Editing a minibinder against a bacterial HTH-type transcriptional regulator

Target sequence: MPALARPRVGPPPDPASGEAAWDDALAIPELSPRELEIARLVARGYPNKTVAAVLDLSPWTVATYLRRIYMKFGVRCRAAMVRELCRRGLER

Starting minibinder, 89 residues: PSLEELARRYGQIDSAEVESAARRFRERGVELTSEAVIRILIRWGGPPDEVRAELRLRERLGATIIEFLVARSIDPDEMVEDIVEDQRQ

Modelled complex:
Amino acid sequence: MPALARPRVGPPPDPASGEAAWDDALAIPELSPRELEIARLVARGYPNKTVAAVLDLSPWTVATYLRRIYMKFGVRCRAAMVRELCRRGLER
Amino acid sequence: PSLEELARRYGQIDSAEVESAARRFRERGVELTSEAVIRILIRWGGPPDEVRAELRLRERLGATIIEFLVARSIDPDEMVEDIVEDQRQ
């Protein structure tokens, strides 16, 4: 475990992870910090109820955030959202 | 949301995702009704008037309940599990 004490849904970007540094103007469609947290938890395979519990939200609210993320990424489903998050190197 | 906004959402959903979700419901043999979905969404924190209005608009647009769930980014596995649990009462 790194000395920082806790793993978290990681901040973008992370050049130490082997992901190439990426340009904010090209890579981020302006996900809010909350949207990014949600996207990362979903990418780890957590169901909406678990994401909601971790972030102290309702499952209804999590679904609403996911719809916004889909709009921002230009994707139409959960699997495509996860693929796009990984393509952009944001999953960590 | 407006009728036009929902029509746009339904036009943008992935048909493969709809079929995948439909398969999950079929495999569990659950009865998928608007009433059950409304109950569960309210339990999930959806405001009752908003949930009911969205389901009415879905019906007016001729979208299936499965299409509604996909368009709303609702996890079909979680909905299936809650319908199963709801039916055990």

The site on this helix-turn-helix regulator was mostly helical. It included target P47 through T50, a stretch from S58 to M71 bearing W60, R67 and Y70, and a loop containing R76 and C77. All structures and effects here come from a prediction model, and real binding may differ.

The first variant carried L41K, in binder helix 3, and was expected to reduce affinity greatly. The leucine had rested against target W60, whereas with lysine the model could not place the binder reliably. A charged amine is presumably a poor substitute for a hydrocarbon surface beside that indole ring.

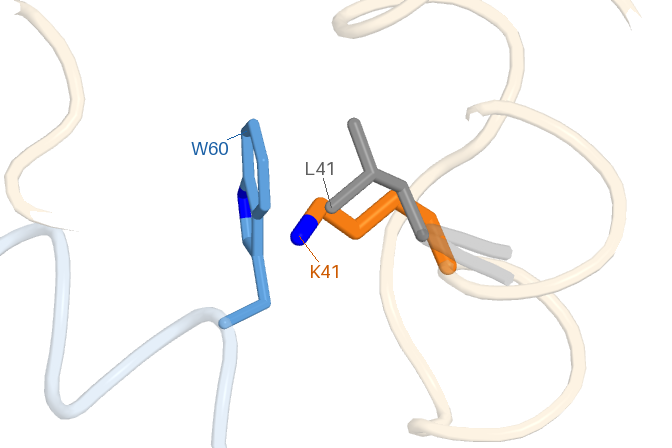
L41K beside target W60, with the old side chain gray, the new one orange and target residues blue. Dashes in these pictures mark polar contacts in a single prediction; a bond that most other predictions lack is treated as absent in the text.

R72N, in helix 5, was also expected to reduce affinity. The arginine had lain against target W60 and hydrogen-bonded to T64, despite the nearby positive charge of R67. Asparagine touched only R67. Binder S73 gained a hydrogen bond to target Y70, but binder Q12 and E50 lost contacts. Arginine's reach seemed worth more than relief from charge repulsion.

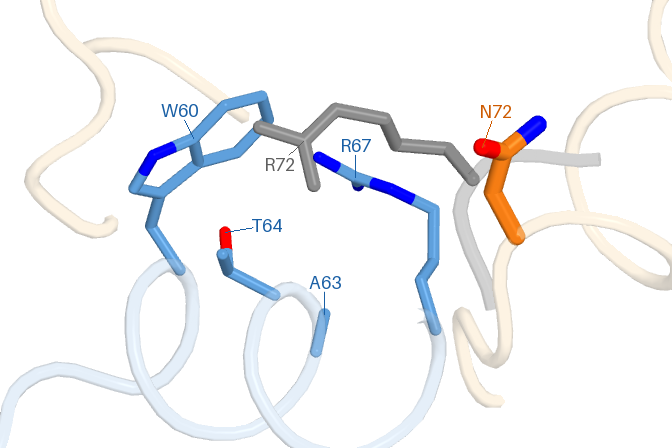
R72N with target W60, A63, T64 and R67.

With R9W, in helix 1, predicted affinity rose. This arginine had also sat against target R67, like charge beside like. Tryptophan instead lay against target Y70, M71 and R76, while binder E54 picked up target W60 and a salt bridge to R67. Trading a repulsive pairing for broad nonpolar contact probably helped. This variant became the running best.

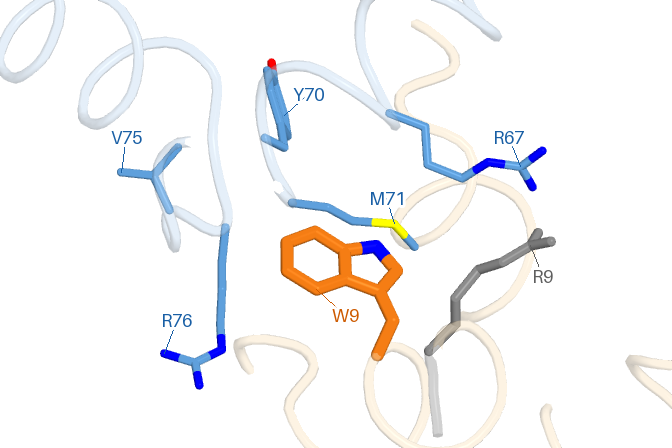
R9W with target R67, Y70, M71, V75 and R76.

Q87R, near the end of helix 6, left expected affinity essentially unchanged. Neither side chain made lasting contact with the target, and a contact regained between binder E17 and target C77 brought no evident benefit. The edit was not kept.

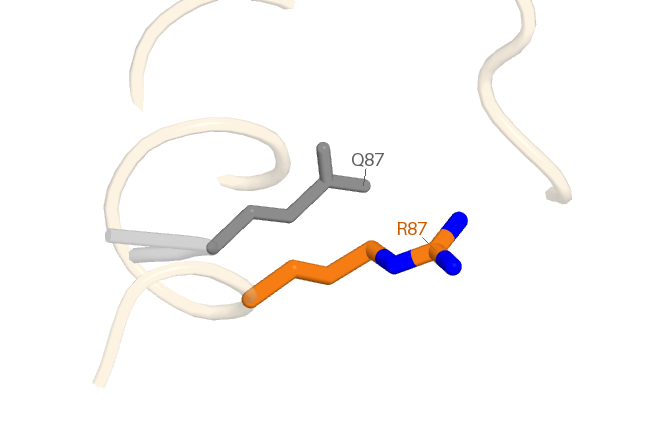
Q87R, with no target residue near enough to draw.

Back in helix 1, W9A was expected to reduce affinity. Alanine gave up the contacts with target Y70, M71 and R76, and binder P1 and E54 lost their hold on target M71 and W60, respectively. Being uncharged was apparently not enough here without the bulk to reach the target, so tryptophan stayed.

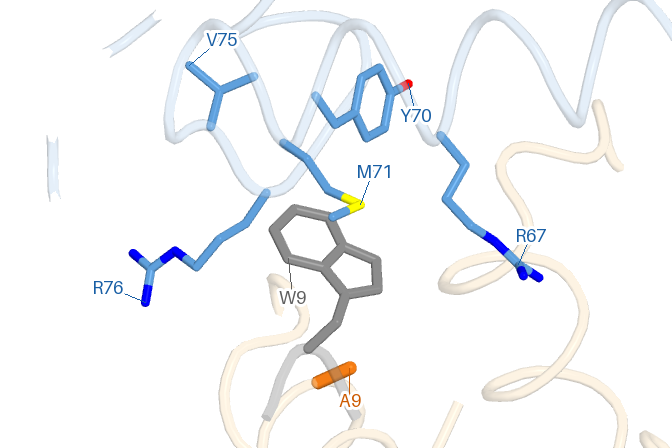
W9A with target R67, Y70, M71, V75 and R76.

For E78F, in helix 6, the prediction was a sharp drop in affinity. The glutamate had accepted hydrogen bonds from the backbone of target N48 and K49, and without it no trustworthy complex emerged. A phenyl ring cannot satisfy backbone amides, which may be why the arrangement was lost.

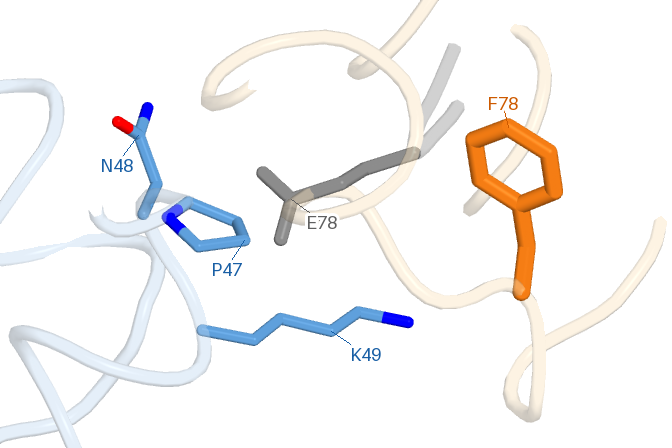
E78F overlaid on the earlier design's pose, with target P47, N48 and K49.

R72Y was expected to weaken binding. Tyrosine touched target W60, A63 and R67 and hydrogen-bonded to R67, but the bond to T64 disappeared, as did the contact of binder P47 with target W60. Like asparagine, it removed the like-charge pairing without benefit, again suggesting that arginine's particular fit mattered more.

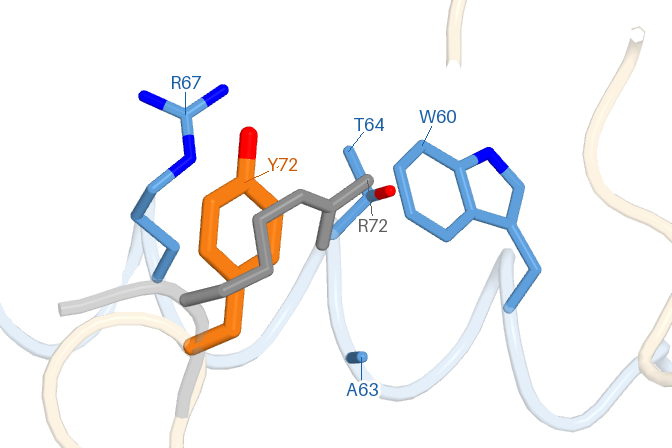
R72Y with target W60, A63, T64 and R67.

A large loss of affinity was predicted for W44Y, in helix 3. The tryptophan had lain against target K49 and P59, while its backbone hydrogen-bonded to S58 and to the backbone of W60. The tyrosine variant had no dependable placement. Although still aromatic, the smaller, hydroxylated ring may have been unable to seat this stretch of backbone.

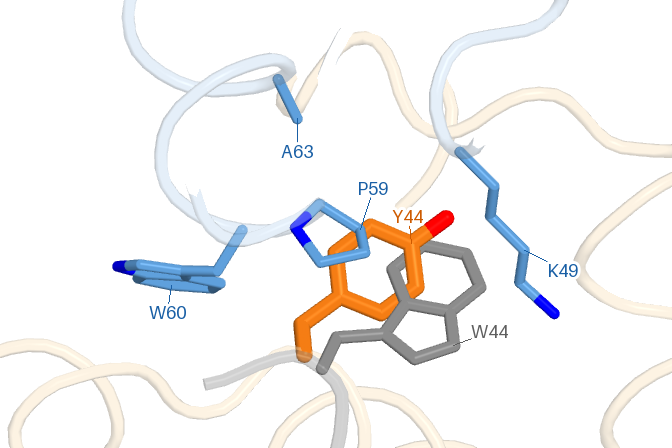
W44Y overlaid on the earlier design's pose, with target K49, P59, W60 and A63.

E78M was expected to reduce affinity substantially. Methionine still touched target N48 and K49 and even reached P59, but made neither backbone hydrogen bond, and binder W44 shifted from target K49 toward W60. Together with the phenylalanine result, this suggested that filling the space could not replace the carboxylate.

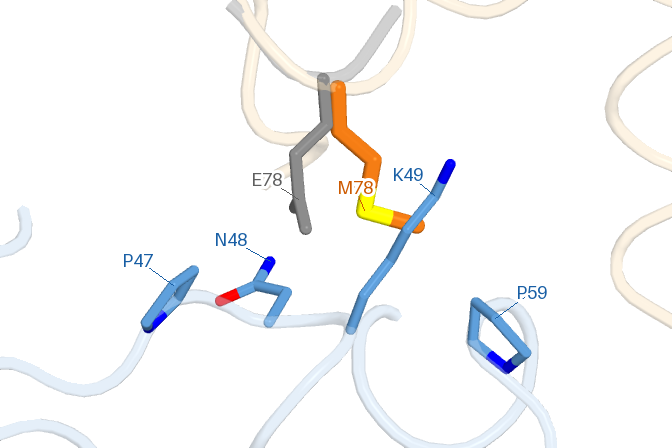
E78M with target P47, N48, K49 and P59.

S73G, in the loop after helix 5, was expected to enhance affinity greatly. Glycine kept the backbone hydrogen bond to target N48 and gave up serine's contacts with L66 and Y70. Elsewhere, binder I13, E17 and W44 gained contacts with target R76, C77 and W60, respectively. Removing the side chain may have let the loop sit closer, or adopt a conformation easier for glycine. The running best now carried R9W/S73G.

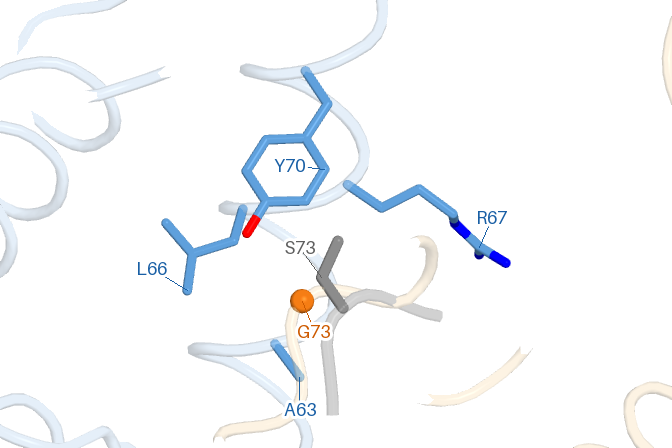
S73G with target A63, L66, R67 and Y70.

I65L, in helix 5, made no appreciable difference to predicted affinity. Neither of these similar hydrophobic residues engaged the target consistently, and isoleucine was retained.

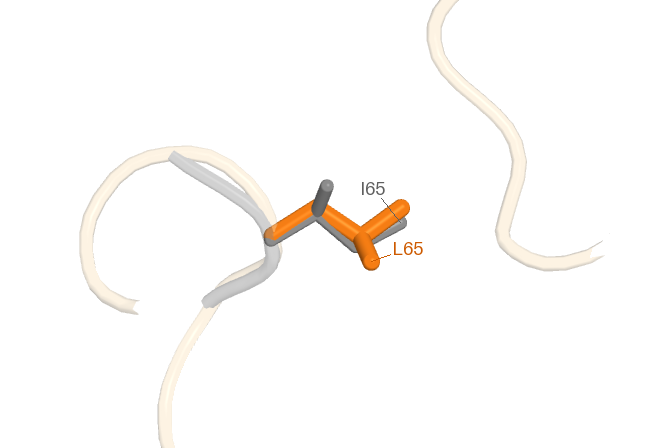
I65L, with no target residue close enough to show.

At the start of binder helix 6, P76I was expected to enhance affinity. Neither proline nor isoleucine had a persistent target contact, so the effect appeared indirect. The neighboring binder D75 now touched target P47 and N48 and hydrogen-bonded to the N48 backbone, although binder W44 lost its side-chain contact with target W60. Releasing proline's backbone constraint may have repositioned the aspartate. The edit joined R9W/S73G in the running best.

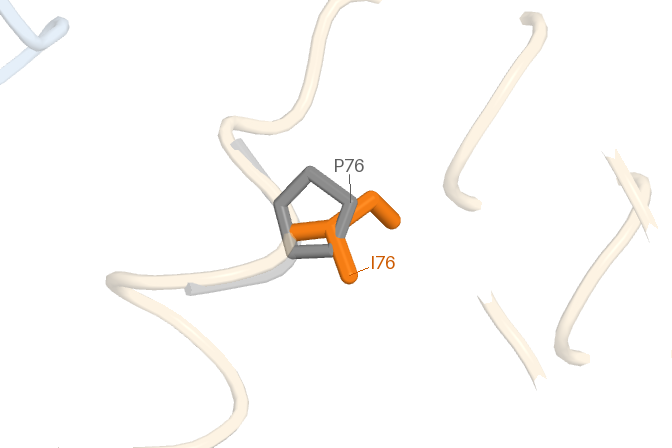
P76I, with no target residue within drawing range.

G45V, in the loop after helix 3, was expected to cut affinity severely. The glycine had only grazed target S58 and W60, yet valine left the model unsure where the binder belonged. There may be no room for a side chain here, or the turn may need backbone angles that favor glycine.

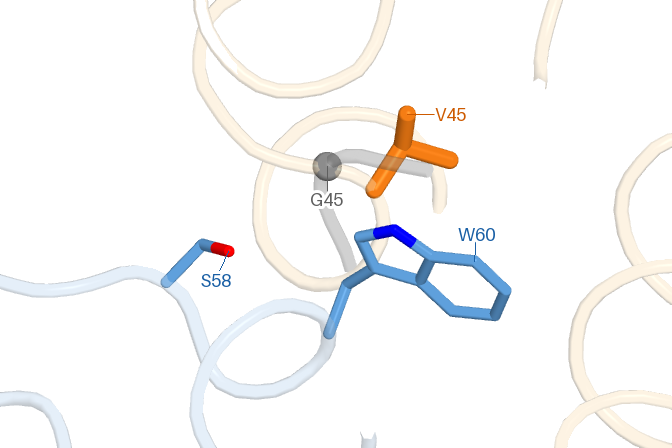
G45V overlaid on the earlier design's pose, with target S58 and W60.

Expected affinity held about level with W9M. Methionine preserved contact with target Y70, M71 and R76, though not tryptophan's contact with V75 or its backbone hydrogen bond to R76. Given the arginine and alanine results, the position seemed to favor a large nonpolar group, aromatic or otherwise. Tryptophan remained in the running best.

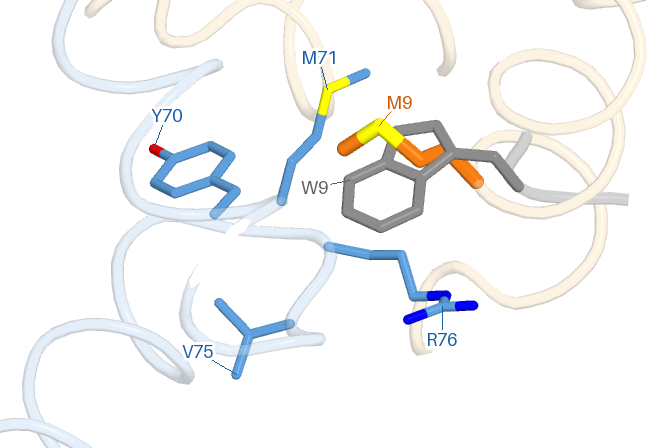
W9M with target Y70, M71, V75 and R76.

E54A, in helix 4, likewise had little effect on predicted affinity. Alanine lost both the contact with target W60 and the salt bridge to R67, and nothing replaced them. The contacts do not explain this tolerance, though solvent-exposed salt bridges often contribute little. The glutamate was kept.

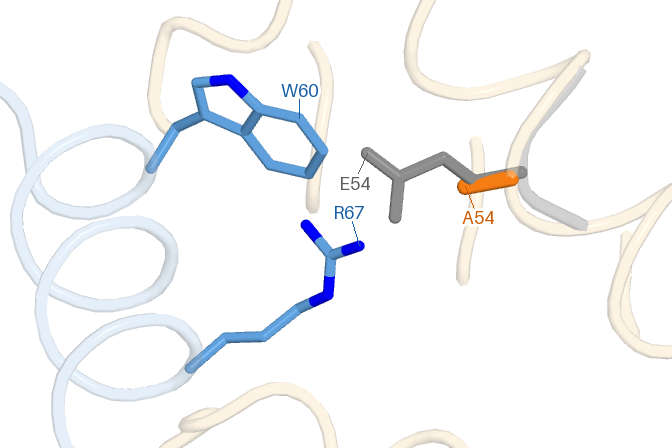
E54A with target W60 and R67.

E78F, tried again on the R9W/S73G/P76I background, was expected to reduce affinity sharply. This time the binder could be placed, with the ring against target P47 and K49. Both backbone hydrogen bonds were gone, however, and binder D75 lost contact with target P47. The accumulated edits apparently could not compensate for the missing acceptor.

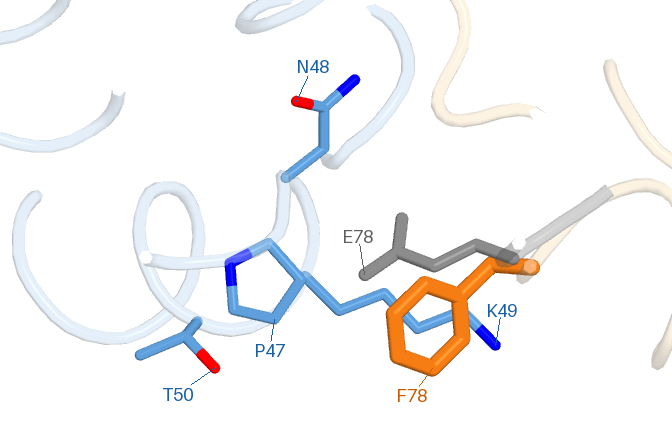
E78F with target P47, N48, K49 and T50.

G45L brought a steep fall in expected affinity, and again no convincing complex formed. Leucine lacks valine's branching next to the backbone, so their shared outcome pointed to a broader need for glycine beside target S58 and W60.

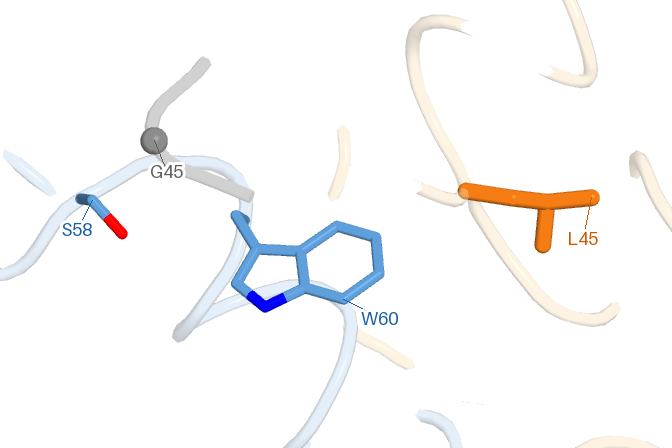
G45L overlaid on the earlier design's pose, with target S58 and W60.

R72M was expected to reduce affinity by a wide margin. Methionine preserved the contacts with target W60, T64 and R67, but not the hydrogen bonds to T64 and the A63 backbone. Binder D75 also lost target N48, and a new backbone hydrogen bond from binder G73 to target R78 did not make up the difference. Asparagine, tyrosine and methionine had all lost the bond to T64, suggesting that arginine's long reach and hydrogen-bonding tip were needed together.

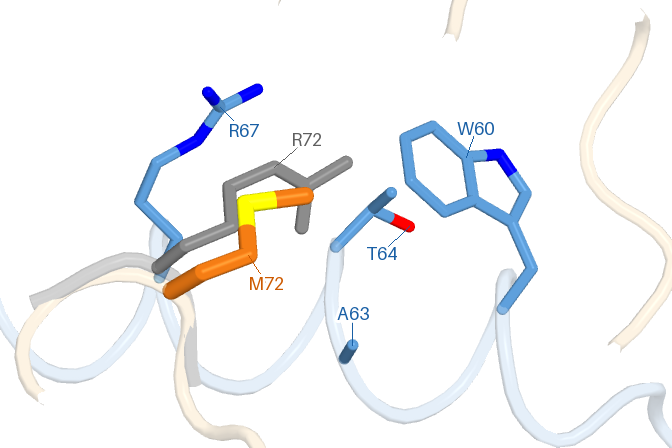
R72M with target W60, A63, T64 and R67.

The best design overall was R9W/S73G/P76I, with a confidently modelled interface and far higher expected affinity than the start.

Final sequence: PSLEELARWYGQIDSAEVESAARRFRERGVELTSEAVIRILIRWGGPPDEVRAELRLRERLGATIIEFLVARGIDIDEMVEDIVEDQRQ

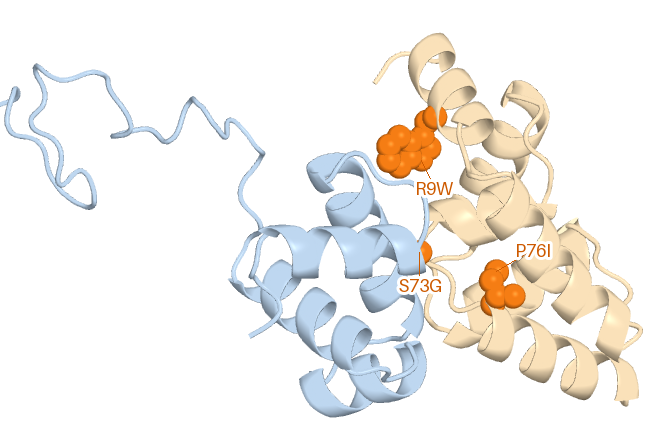
The final complex, with the target pale blue, the binder pale orange and side chains that differ from the start as orange spheres.

For this target, the predictions favor leucine at binder 41 against target W60, tryptophan at binder 44 against target K49 and P59, and a large nonpolar residue at binder 9 against target Y70, M71 and R76. They also favor precise polar contacts, with binder R72 reaching target T64 and the A63 backbone, and binder E78 meeting the backbone of target N48 and K49. Glycine is preferred at binder 45 and 73, and isoleucine over proline at binder 76, perhaps because it lets binder D75 engage target N48. Binder 54, 65 and 87 tolerated the edits tried. The changes to avoid are lysine at binder 41, tyrosine at 44, arginine or alanine at 9, bulk at 45, and nonpolar replacements at 72 or 78, even when they seem to fill the same space.